Designing a minibinder against an N-acetyltransferase domain-containing protein

The target was an N-acetyltransferase domain-containing protein.

Target sequence: MDVRLEPWSEFALDLLRRINTPRMRRHVGGPEPEDLLLARHRRYLEMPAAGRGCMFAVLLGGEMVGSIAYHRRDWQGEQIYETGWNVLPAYQGRGVAVAAGTALIATVRELARRPGAPHSLHAFPSVENASSNALCRRLGFDLRGPCDFEYPPGSGLVMRSNDWHIDLTGPG

Starting binder sequence: MTKDEVLKEIAKHGGSIYALAFEYIKKNYKNSPSPEELFQKFVKQYIQPLFSGSSSTEEAEELYHDSKPYFFRELEKVEENE

Structure prediction before any mutation:
């Protein structure tokens, strides 16, 4: 599987426009109005300079088949890296998420060597999402246990998630 | 609502949660005490189930925060044209 993580850049706008369809965005609310699509693209362009993390386009043969990110957040009194991913429906069940997750973990381990970097990488799938939890286990995350996670963030609504964790301070 | 029920509702509106939001506003704006309360009901009914258990946290957070100004902008249009 020739999956590549490409840091978000100007090239990704055309890719976003191509996948902005009911089919490809079925699980994330469907097509975005153009002004919201442009705002999202701009936010992703600005993530590294803002110190928030990085969004990556997941490419297979030059086609965008998903996205994956790491970003900083506060969790239980510490700064952590959090990862999340989205694989387009047409490409699900083909090992894309495993390949992208593996590449992201390698990237974050390199970043964690920097002074002041967070010491851990987390993912917070719902306790009810068997496939995402299985993916975390397959990627080598350790399950710390269930937790209540505000979801969507900022909404005041709560989802029961699993806290999956990789310690970044050890040898990679 | 379950995620599957939300997906069916979105499909009825051209596959767009934004089109669904517009119709939700038209049906419910007169019966809500405030724009914020109307939006939070929409989030609880449609946005949260859509992303529960499957999606990147980043895209769920983005949809929530991007849809809020869109929702209020469309609500103002509906109120002005009533």
């Amino acid at each position: 599987m020739d999956v590549r993580l490409e840091p978000w850049s100007e090239f990704a706008l055309d890719l976003l426009r191509r996948i902005n369809t009911p089919r490809m965005r079925r699980h994330v609310g469907g097509p975005e109005p153009e002004d919201l699509l442009l705002a999202r693209h701009r936010r992703y362009l600005e993530m590294p300079a803002a110190g928030r993390g990085c969004m990556f386009a997941v490419l297979l043969g030059g086609e965008m088949v998903g996205s994956i990110a790491y970003h900083r957040r506060d969790w239980q009194g510490e700064q952590i890296y959090e990862t999340g991913w989205n694989v387009l429906p047409a490409y699900q069940g083909r090992g894309v998420a495993v390949a992208a997750g593996t590449a992201l973990i390698a990237t974050v381990r390199e970043l964690a060597r920097r002074p002041g970097a967070p010491h851990s990488l987390h993912a917070f799938p719902s306790v009810e999402n068997a496939s995402s939890n299985a993916l975390c286990r397959r990627l080598g995350f350790d399950l710390r246990g269930p937790c209540d996670f505000e979801y969507p963030p900022g909404s005041g609504l709560v989802m029961r998630s699993n806290d999956w964790h990789i310690d970044l301070t050890g040898p990679g | 609502m379950t995620k599957d029920e939300v997906l069916k509702e979105i499909a009825k509106h051209g596959g767009s949660i934004y089109a669904l939001a517009f119709e939700y506003i038209k049906k419910n704006y007169k019966n809500s005490p405030s724009p914020e309360e109307l939006f939070q009901k929409f989030v609880k009914q449609y946005i949260q189930p859509l992303f529960s258990g499957s999606s990147s946290t980043e895209e769920a957070e983005e949809l929530y925060h991007d849809s809020k100004p869109y929702f209020f902008r469309e609500l103002e249009k509906v109120e002005e044209n009533e």

All structures and mutation effects here were inferred by computation, and none was measured.

Tyr18Phe likely made a far poorer binder than the starting design, the first incumbent. Tyr18, in the binder's second helix, had rested against target Pro33 and Leu36, and the mutant could not be placed reliably. Phenylalanine lacks only the hydroxyl, which had no evident hydrogen bond to the target, so the contacts left this loss unexplained.

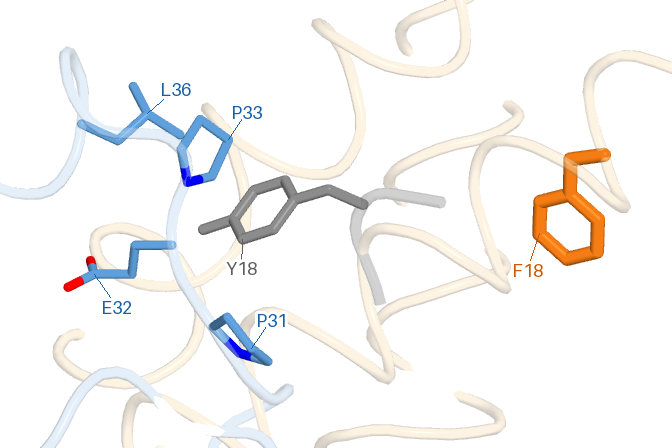
Tyr18Phe is laid onto the earlier pose near target Pro31, Glu32, Pro33 and Leu36, with the old side chain gray, the new one orange and target residues blue. The close-ups each come from a single predicted structure, whose polar contacts are dashed; the text follows the consensus of the predictions, so the two can differ.

Ser54Ala was predicted to improve on the incumbent, and replaced it. In the loop before the binder's fourth helix, serine had only grazed target Asn129, whereas alanine formed a backbone hydrogen bond with target Ser126. The small nonpolar residue may have let the loop settle more favorably.

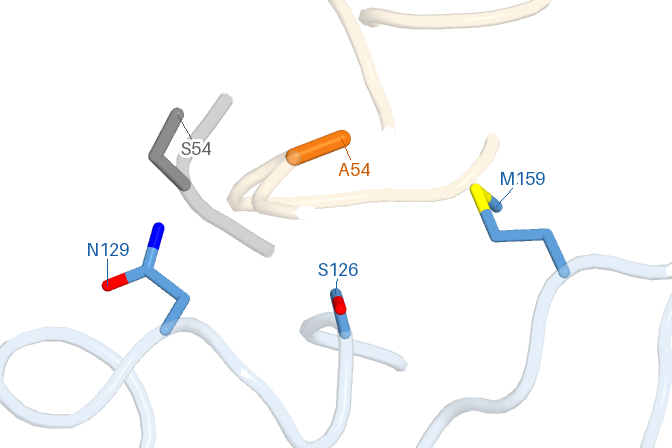
Ser54Ala is shown with target Ser126, Asn129 and Met159.

The binder bearing Phe51Glu/Ala54Ser fell far below the incumbent in the prediction. Restoring serine removed the bond to target Ser126. In the third helix, Phe51 had lightly contacted target Val28 and Met159, while glutamate found no lasting partner. The drop exceeded the earlier gain from alanine, suggesting that a charge also suited this greasy spot poorly.

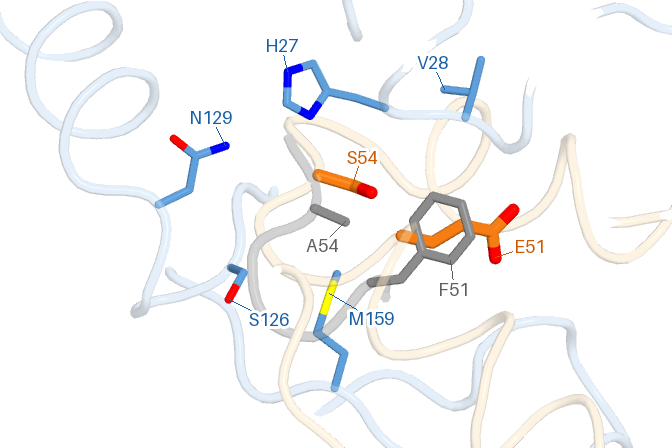
Phe51Glu/Ala54Ser is shown with target His27, Val28, Ser126, Asn129 and Met159.

The Glu58Phe form was expected to grip the target about as tightly as the incumbent, which stayed. In the fourth helix, glutamate had hydrogen-bonded to target His71, whereas phenylalanine lay against His71 and Met55. The new nonpolar contact apparently just offset the lost bond.

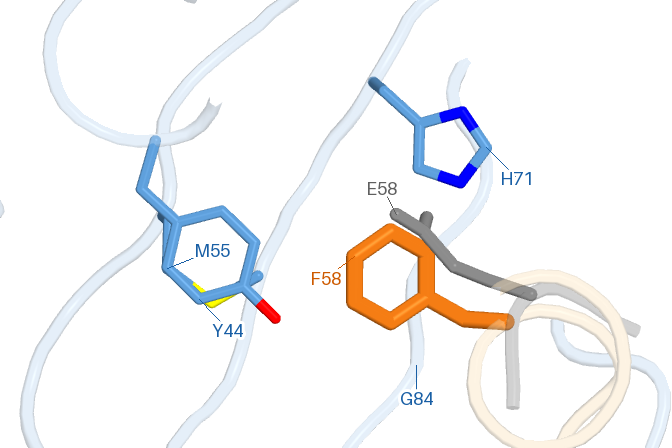
Glu58Phe is shown with target Tyr44, Met55, His71 and Gly84.

Ser56Phe/Asp66Tyr likely gave a poorer binder than the incumbent. The loop's Ser56 had skimmed target Gly84, Phe124 and Pro125, while phenylalanine reached Val28, Trp85 and Asn86. In the fourth helix, Tyr66 leaned on target Arg43 but lacked aspartate's salt bridges to Arg40 and Arg43. The pose shifted and binder Ala54 lost its backbone bond, so either added bulk or lost charge could have been responsible.

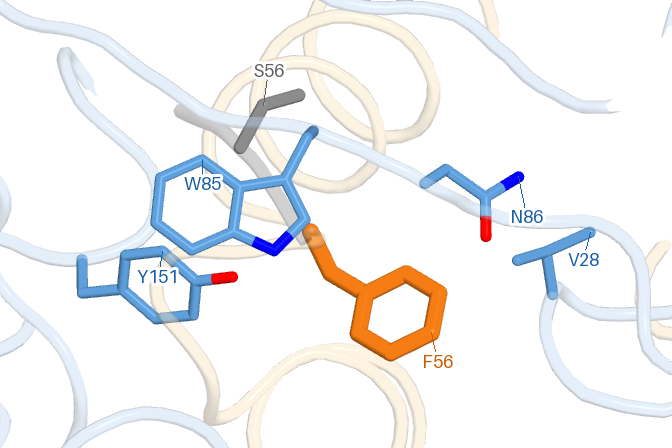
Ser56Phe is shown near target Val28, Trp85, Asn86 and Tyr151, with the old binder laid onto the new pose.

Ser16Ile came out far worse than the incumbent in the model. Serine, in the loop before the second helix, had made glancing contact with target Gly29 and Pro31, and the mutant had no dependable placement. A branched, nonpolar side chain may have crowded this spot or disturbed the start of the helix.

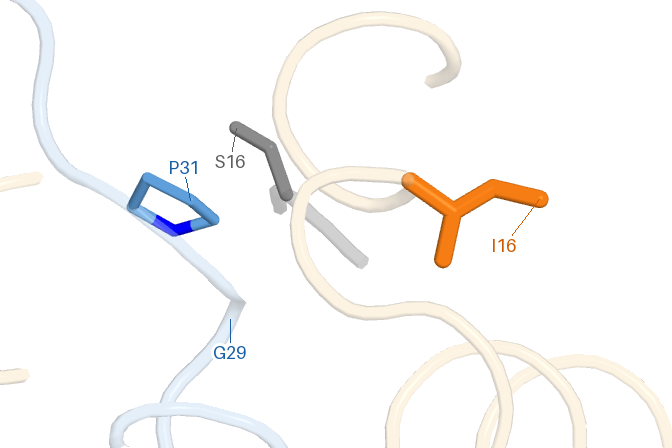
Ser16Ile is shown with target Gly29 and Pro31.

The binder bearing Gln48Lys was predicted to perform like the incumbent and was not kept. Both side chains lay against target Leu157 from the third helix, presumably through their methylene groups, with the polar tip mattering little.

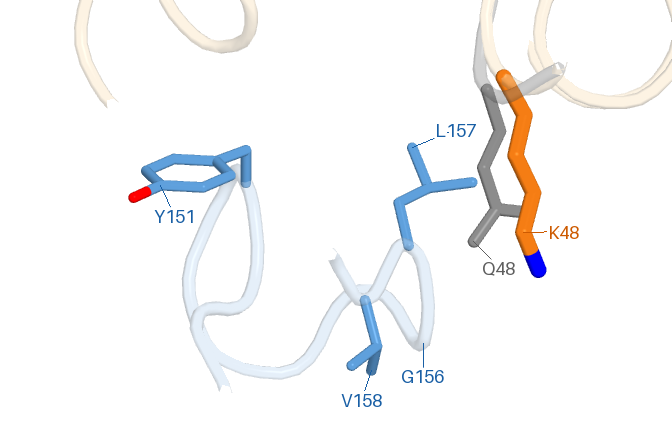
Gln48Lys is shown with target Tyr151, Gly156, Leu157 and Val158.

The Leu7Ile/Tyr64Glu form was expected to hold the target far less tightly than the incumbent. Leu7, in the first helix, had touched target Arg26. Tyr64, in the fourth, had lain against target Tyr151 and Pro152, with a backbone hydrogen bond to Tyr151. No credible complex emerged. Replacing a ring with a charge beside those residues was a plausible cause, but neither mutation was tested alone.

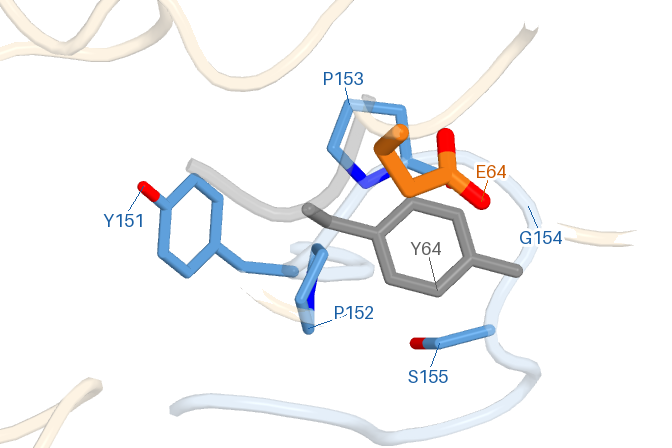
Tyr64Glu is shown with the target loop from Tyr151 to Ser155.

Thr57Gln/Glu58Phe likely made a better binder and became the incumbent. Near the start of the fourth helix, Thr57 had hydrogen-bonded to target Arg73 and Glu82. Glutamine bonded to target Arg73, Ser161 and, through its backbone, Phe124, while staying against Phe124 and Phe149. Phe58 now met target Tyr44 as well as Met55 and His71. Since Glu58Phe alone had been neutral, the longer polar side chain at 57 probably supplied the gain, alone or in cooperation with the ring.

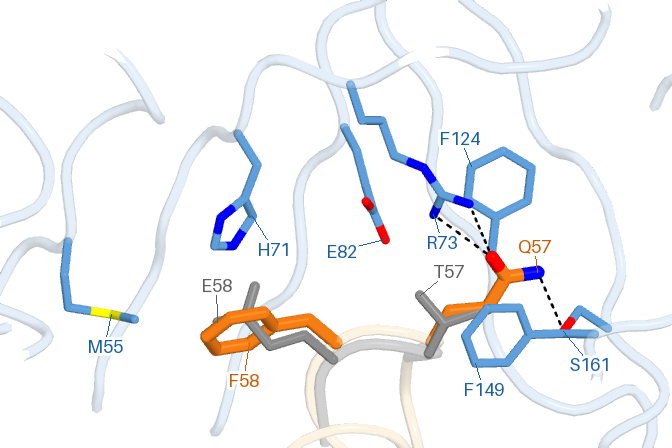
Thr57Gln/Glu58Phe is shown with target Met55, His71, Arg73, Glu82, Phe124, Phe149 and Ser161.

His65Glu/Pro69Val was computed to beat the incumbent, and both mutations were carried forward. Histidine had only brushed target Tyr151, whereas glutamate lay against it and formed a hydrogen bond. Valine came just within reach of target Leu36, where proline had no consistent contact, and removing proline may have steadied the fourth helix. Binder Glu61 also gained a salt bridge to target Arg73, although Gln57 lost its bonds to Ser161 and Phe124. Credit could not be divided between the mutations.

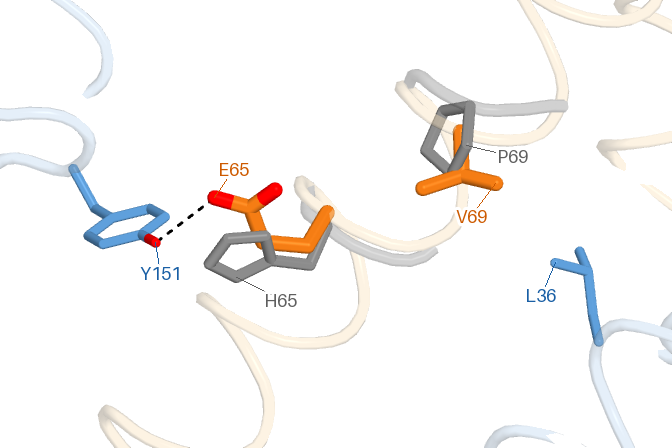
His65Glu/Pro69Val is shown with target Leu36 and Tyr151.

The binder bearing Tyr18Pro/Glu62Gln underperformed the incumbent in the prediction. Tyr18 had covered target Glu32, Pro33 and Leu36, while proline reached only Pro33. In the fourth helix, Glu62 had formed salt bridges with target Arg40 and Arg43 and a hydrogen bond with Tyr44, but glutamine only hydrogen-bonded to Arg43. Either loss could have contributed.

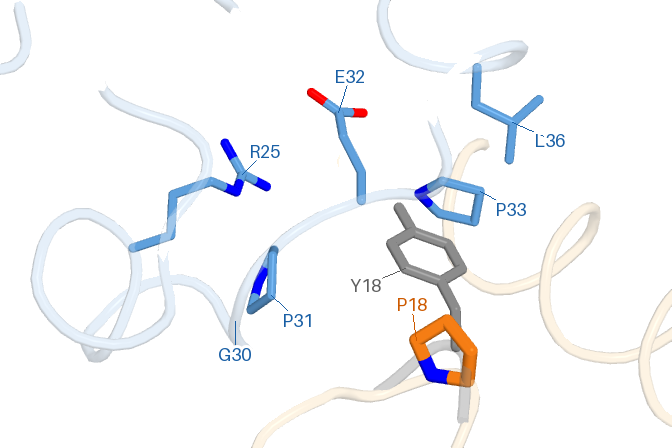
Tyr18Pro is shown with target Arg25, Gly30, Pro31, Glu32, Pro33 and Leu36.

The Gln48Gly/Phe58Tyr form had about the same predicted grip as the incumbent and was set aside. Glycine retained little contact with target Leu157. Tyrosine stayed against target His71 but lost Tyr44, Met55 and the backbone bond to Glu82. Backbone bonds regained by binder Gly53 and Gln57 may have compensated.

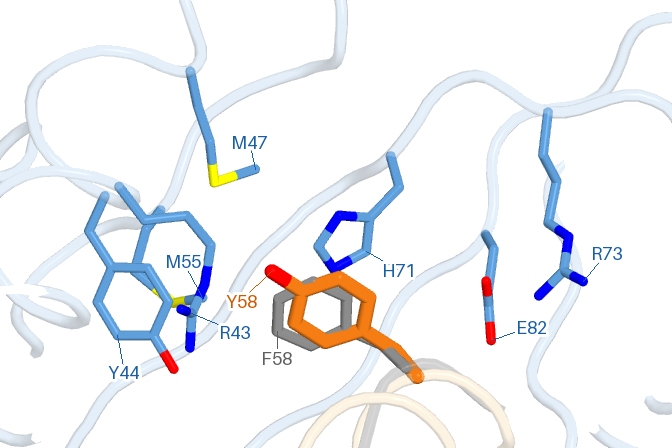
Phe58Tyr is shown with target Arg43, Tyr44, Met47, Met55, His71, Arg73 and Glu82.

Glu61Asn likely produced a poorer binder than the incumbent. From the fourth helix, glutamate had paired with target Arg73 and lain against Phe149 and Tyr151. Asparagine kept only Tyr151, so the shorter, neutral side chain may have suffered from losing the salt bridge, the ring contact or both.

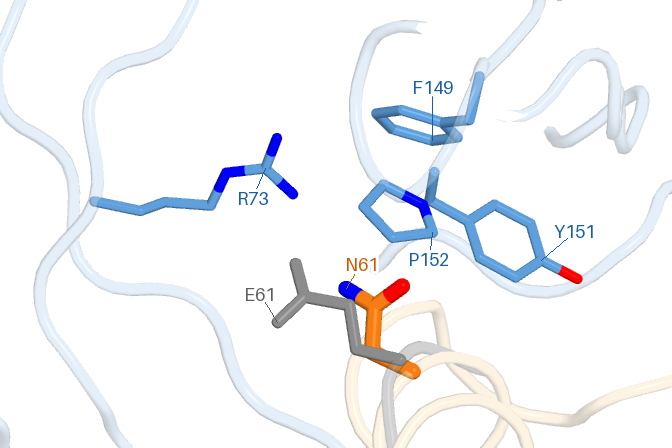
Glu61Asn is shown with target Arg73, Phe149, Tyr151 and Pro152.

Ile17Leu/Ala54Thr was modelled as roughly equivalent to the incumbent, which remained. In the second helix, leucine preserved isoleucine's contact and backbone hydrogen bond with target Gly29. Threonine lost the bond to target Ser126 and only grazed Asn129, but binder Ser55 and Glu59 gained bonds to target Trp85 and Asn86. The Ser126 bond thus seemed replaceable in this setting.

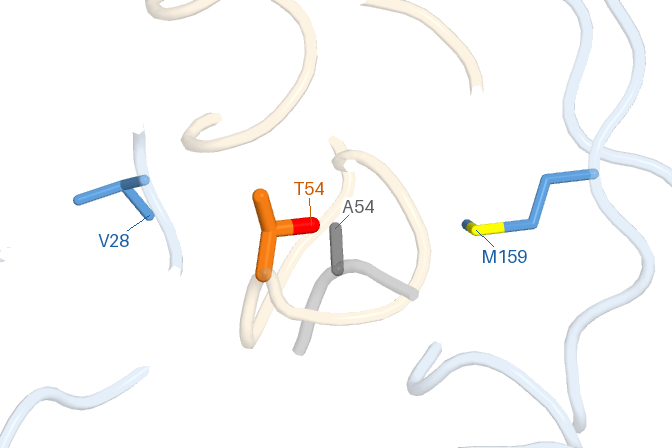
Ala54Thr is shown with target Val28 and Met159.

The binder bearing Glu59Lys/Glu62Asp was predicted to underperform the incumbent. In the fourth helix, position 59 exchanged contact with target Val28 for a hydrogen bond to Asn86. The shorter Asp62 kept its bonds to target Arg43 and Tyr44 but no longer reached Arg40. Lost reach, or a new positive charge near an arginine-rich surface, might have explained the decline.

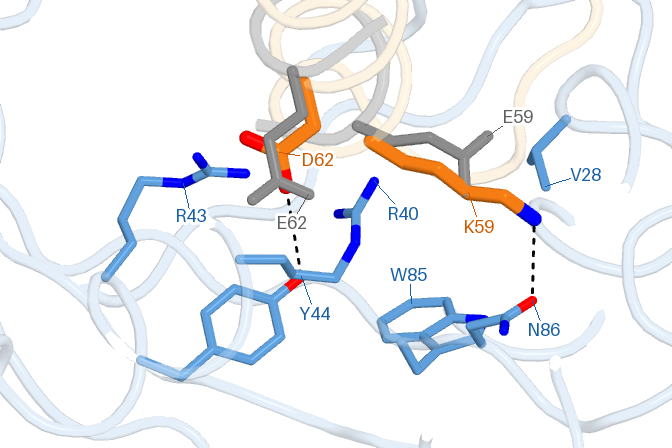
Glu59Lys/Glu62Asp is shown with target Val28, Arg40, Arg43, Tyr44, Trp85 and Asn86.

The Tyr64Leu/Arg73Leu form was expected to bind less tightly than the incumbent. Leu64 retained target Tyr151 and Pro152 but lost tyrosine's contact with Leu157. Farther along the fourth helix, replacing the binder's Arg73 removed its salt bridge to target Asp35. Both mutations gave up an interaction, so neither could be singled out.

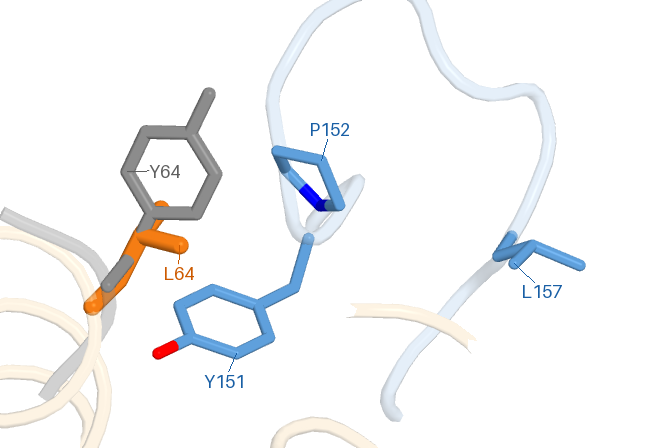
Tyr64Leu is shown with target Tyr151, Pro152 and Leu157.

Glu61Leu/Glu62Gln likely left the binder on par with the incumbent and was not adopted. Leu61 lost the salt bridge to target Arg73 but, unlike asparagine, stayed against both Phe149 and Tyr151, suggesting that covering these rings mattered more than charge. Gln62 hydrogen-bonded to target Arg40, Arg43 and Tyr44, glutamate's former partners. Its tolerance here pointed tentatively to proline as the problem in Tyr18Pro/Glu62Gln.

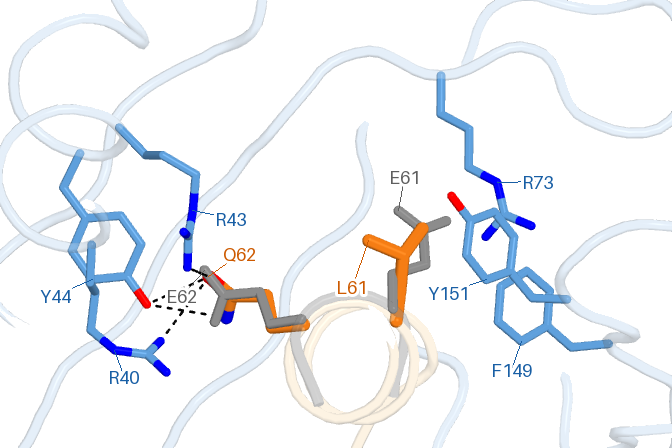
Glu61Leu/Glu62Gln is shown with target Arg40, Arg43, Tyr44, Arg73, Phe149 and Tyr151.

Ile17Asn/Glu65Thr was computed to be worse than the incumbent. Asparagine kept the contacts with target Gly29 and added a hydrogen bond to its backbone. Threonine still touched target Tyr151 but no longer bonded to it. That loss, or the removal of a hydrophobic side chain from the second helix, may have outweighed the new bond.

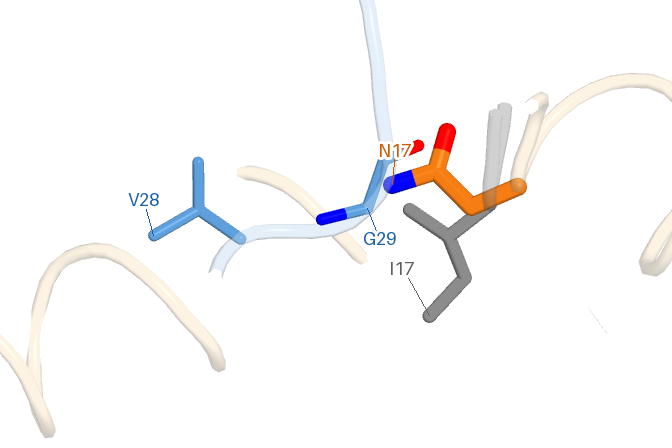
Ile17Asn is shown with target Val28 and Gly29.

The best design overall carried Ser54Ala/Thr57Gln/Glu58Phe/His65Glu/Pro69Val. It was predicted to bind far better than the starting design, with a confidently modelled interface.

Final binder sequence: MTKDEVLKEIAKHGGSIYALAFEYIKKNYKNSPSPEELFQKFVKQYIQPLFSGASSQFEAEELYEDSKVYFFRELEKVEENE

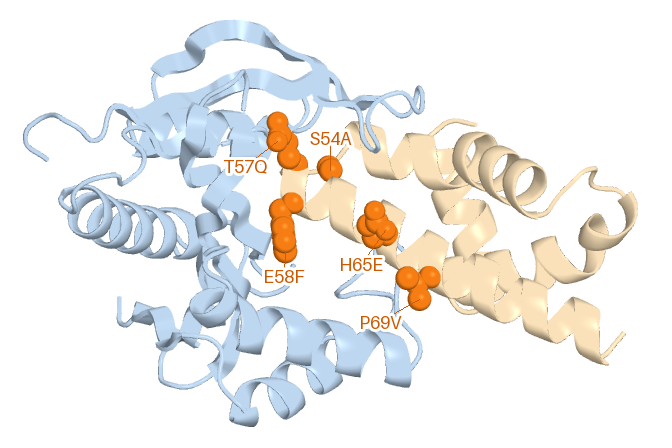
The final complex is shown with the target pale blue, the binder pale orange and the side chains that differ from the start as orange spheres.

The predictions favored an interface carried mainly by the binder's fourth helix. Gln57 supplied a long polar side chain for target Arg73, beside Phe58 against target Tyr44, Met55 and His71. Around target Phe149, Tyr151 and Leu157, the preferred binder had rings at 51 and 64, a side chain at 61 able to cover both target rings, and glutamate at 65 to bond with Tyr151. Target Arg40 and Arg43 were matched by Asp66 and a long hydrogen-bond acceptor at 62, and target Asp35 by binder Arg73. Elsewhere, the favored designs kept Ser16, a hydrophobic residue at 17, Tyr18, alanine rather than serine at 54, and valine at 69, while position 48 was permissive.

The clearest things to avoid, according to the predictions, were phenylalanine at 18, isoleucine at 16 and asparagine at 61. Paired mutations gave less certain warnings against negative charge at 51 or 64, bulk at 56, positive charge at 59, proline at 18, shorter side chains at 62 or 65, and loss of the charges at 66 and 73.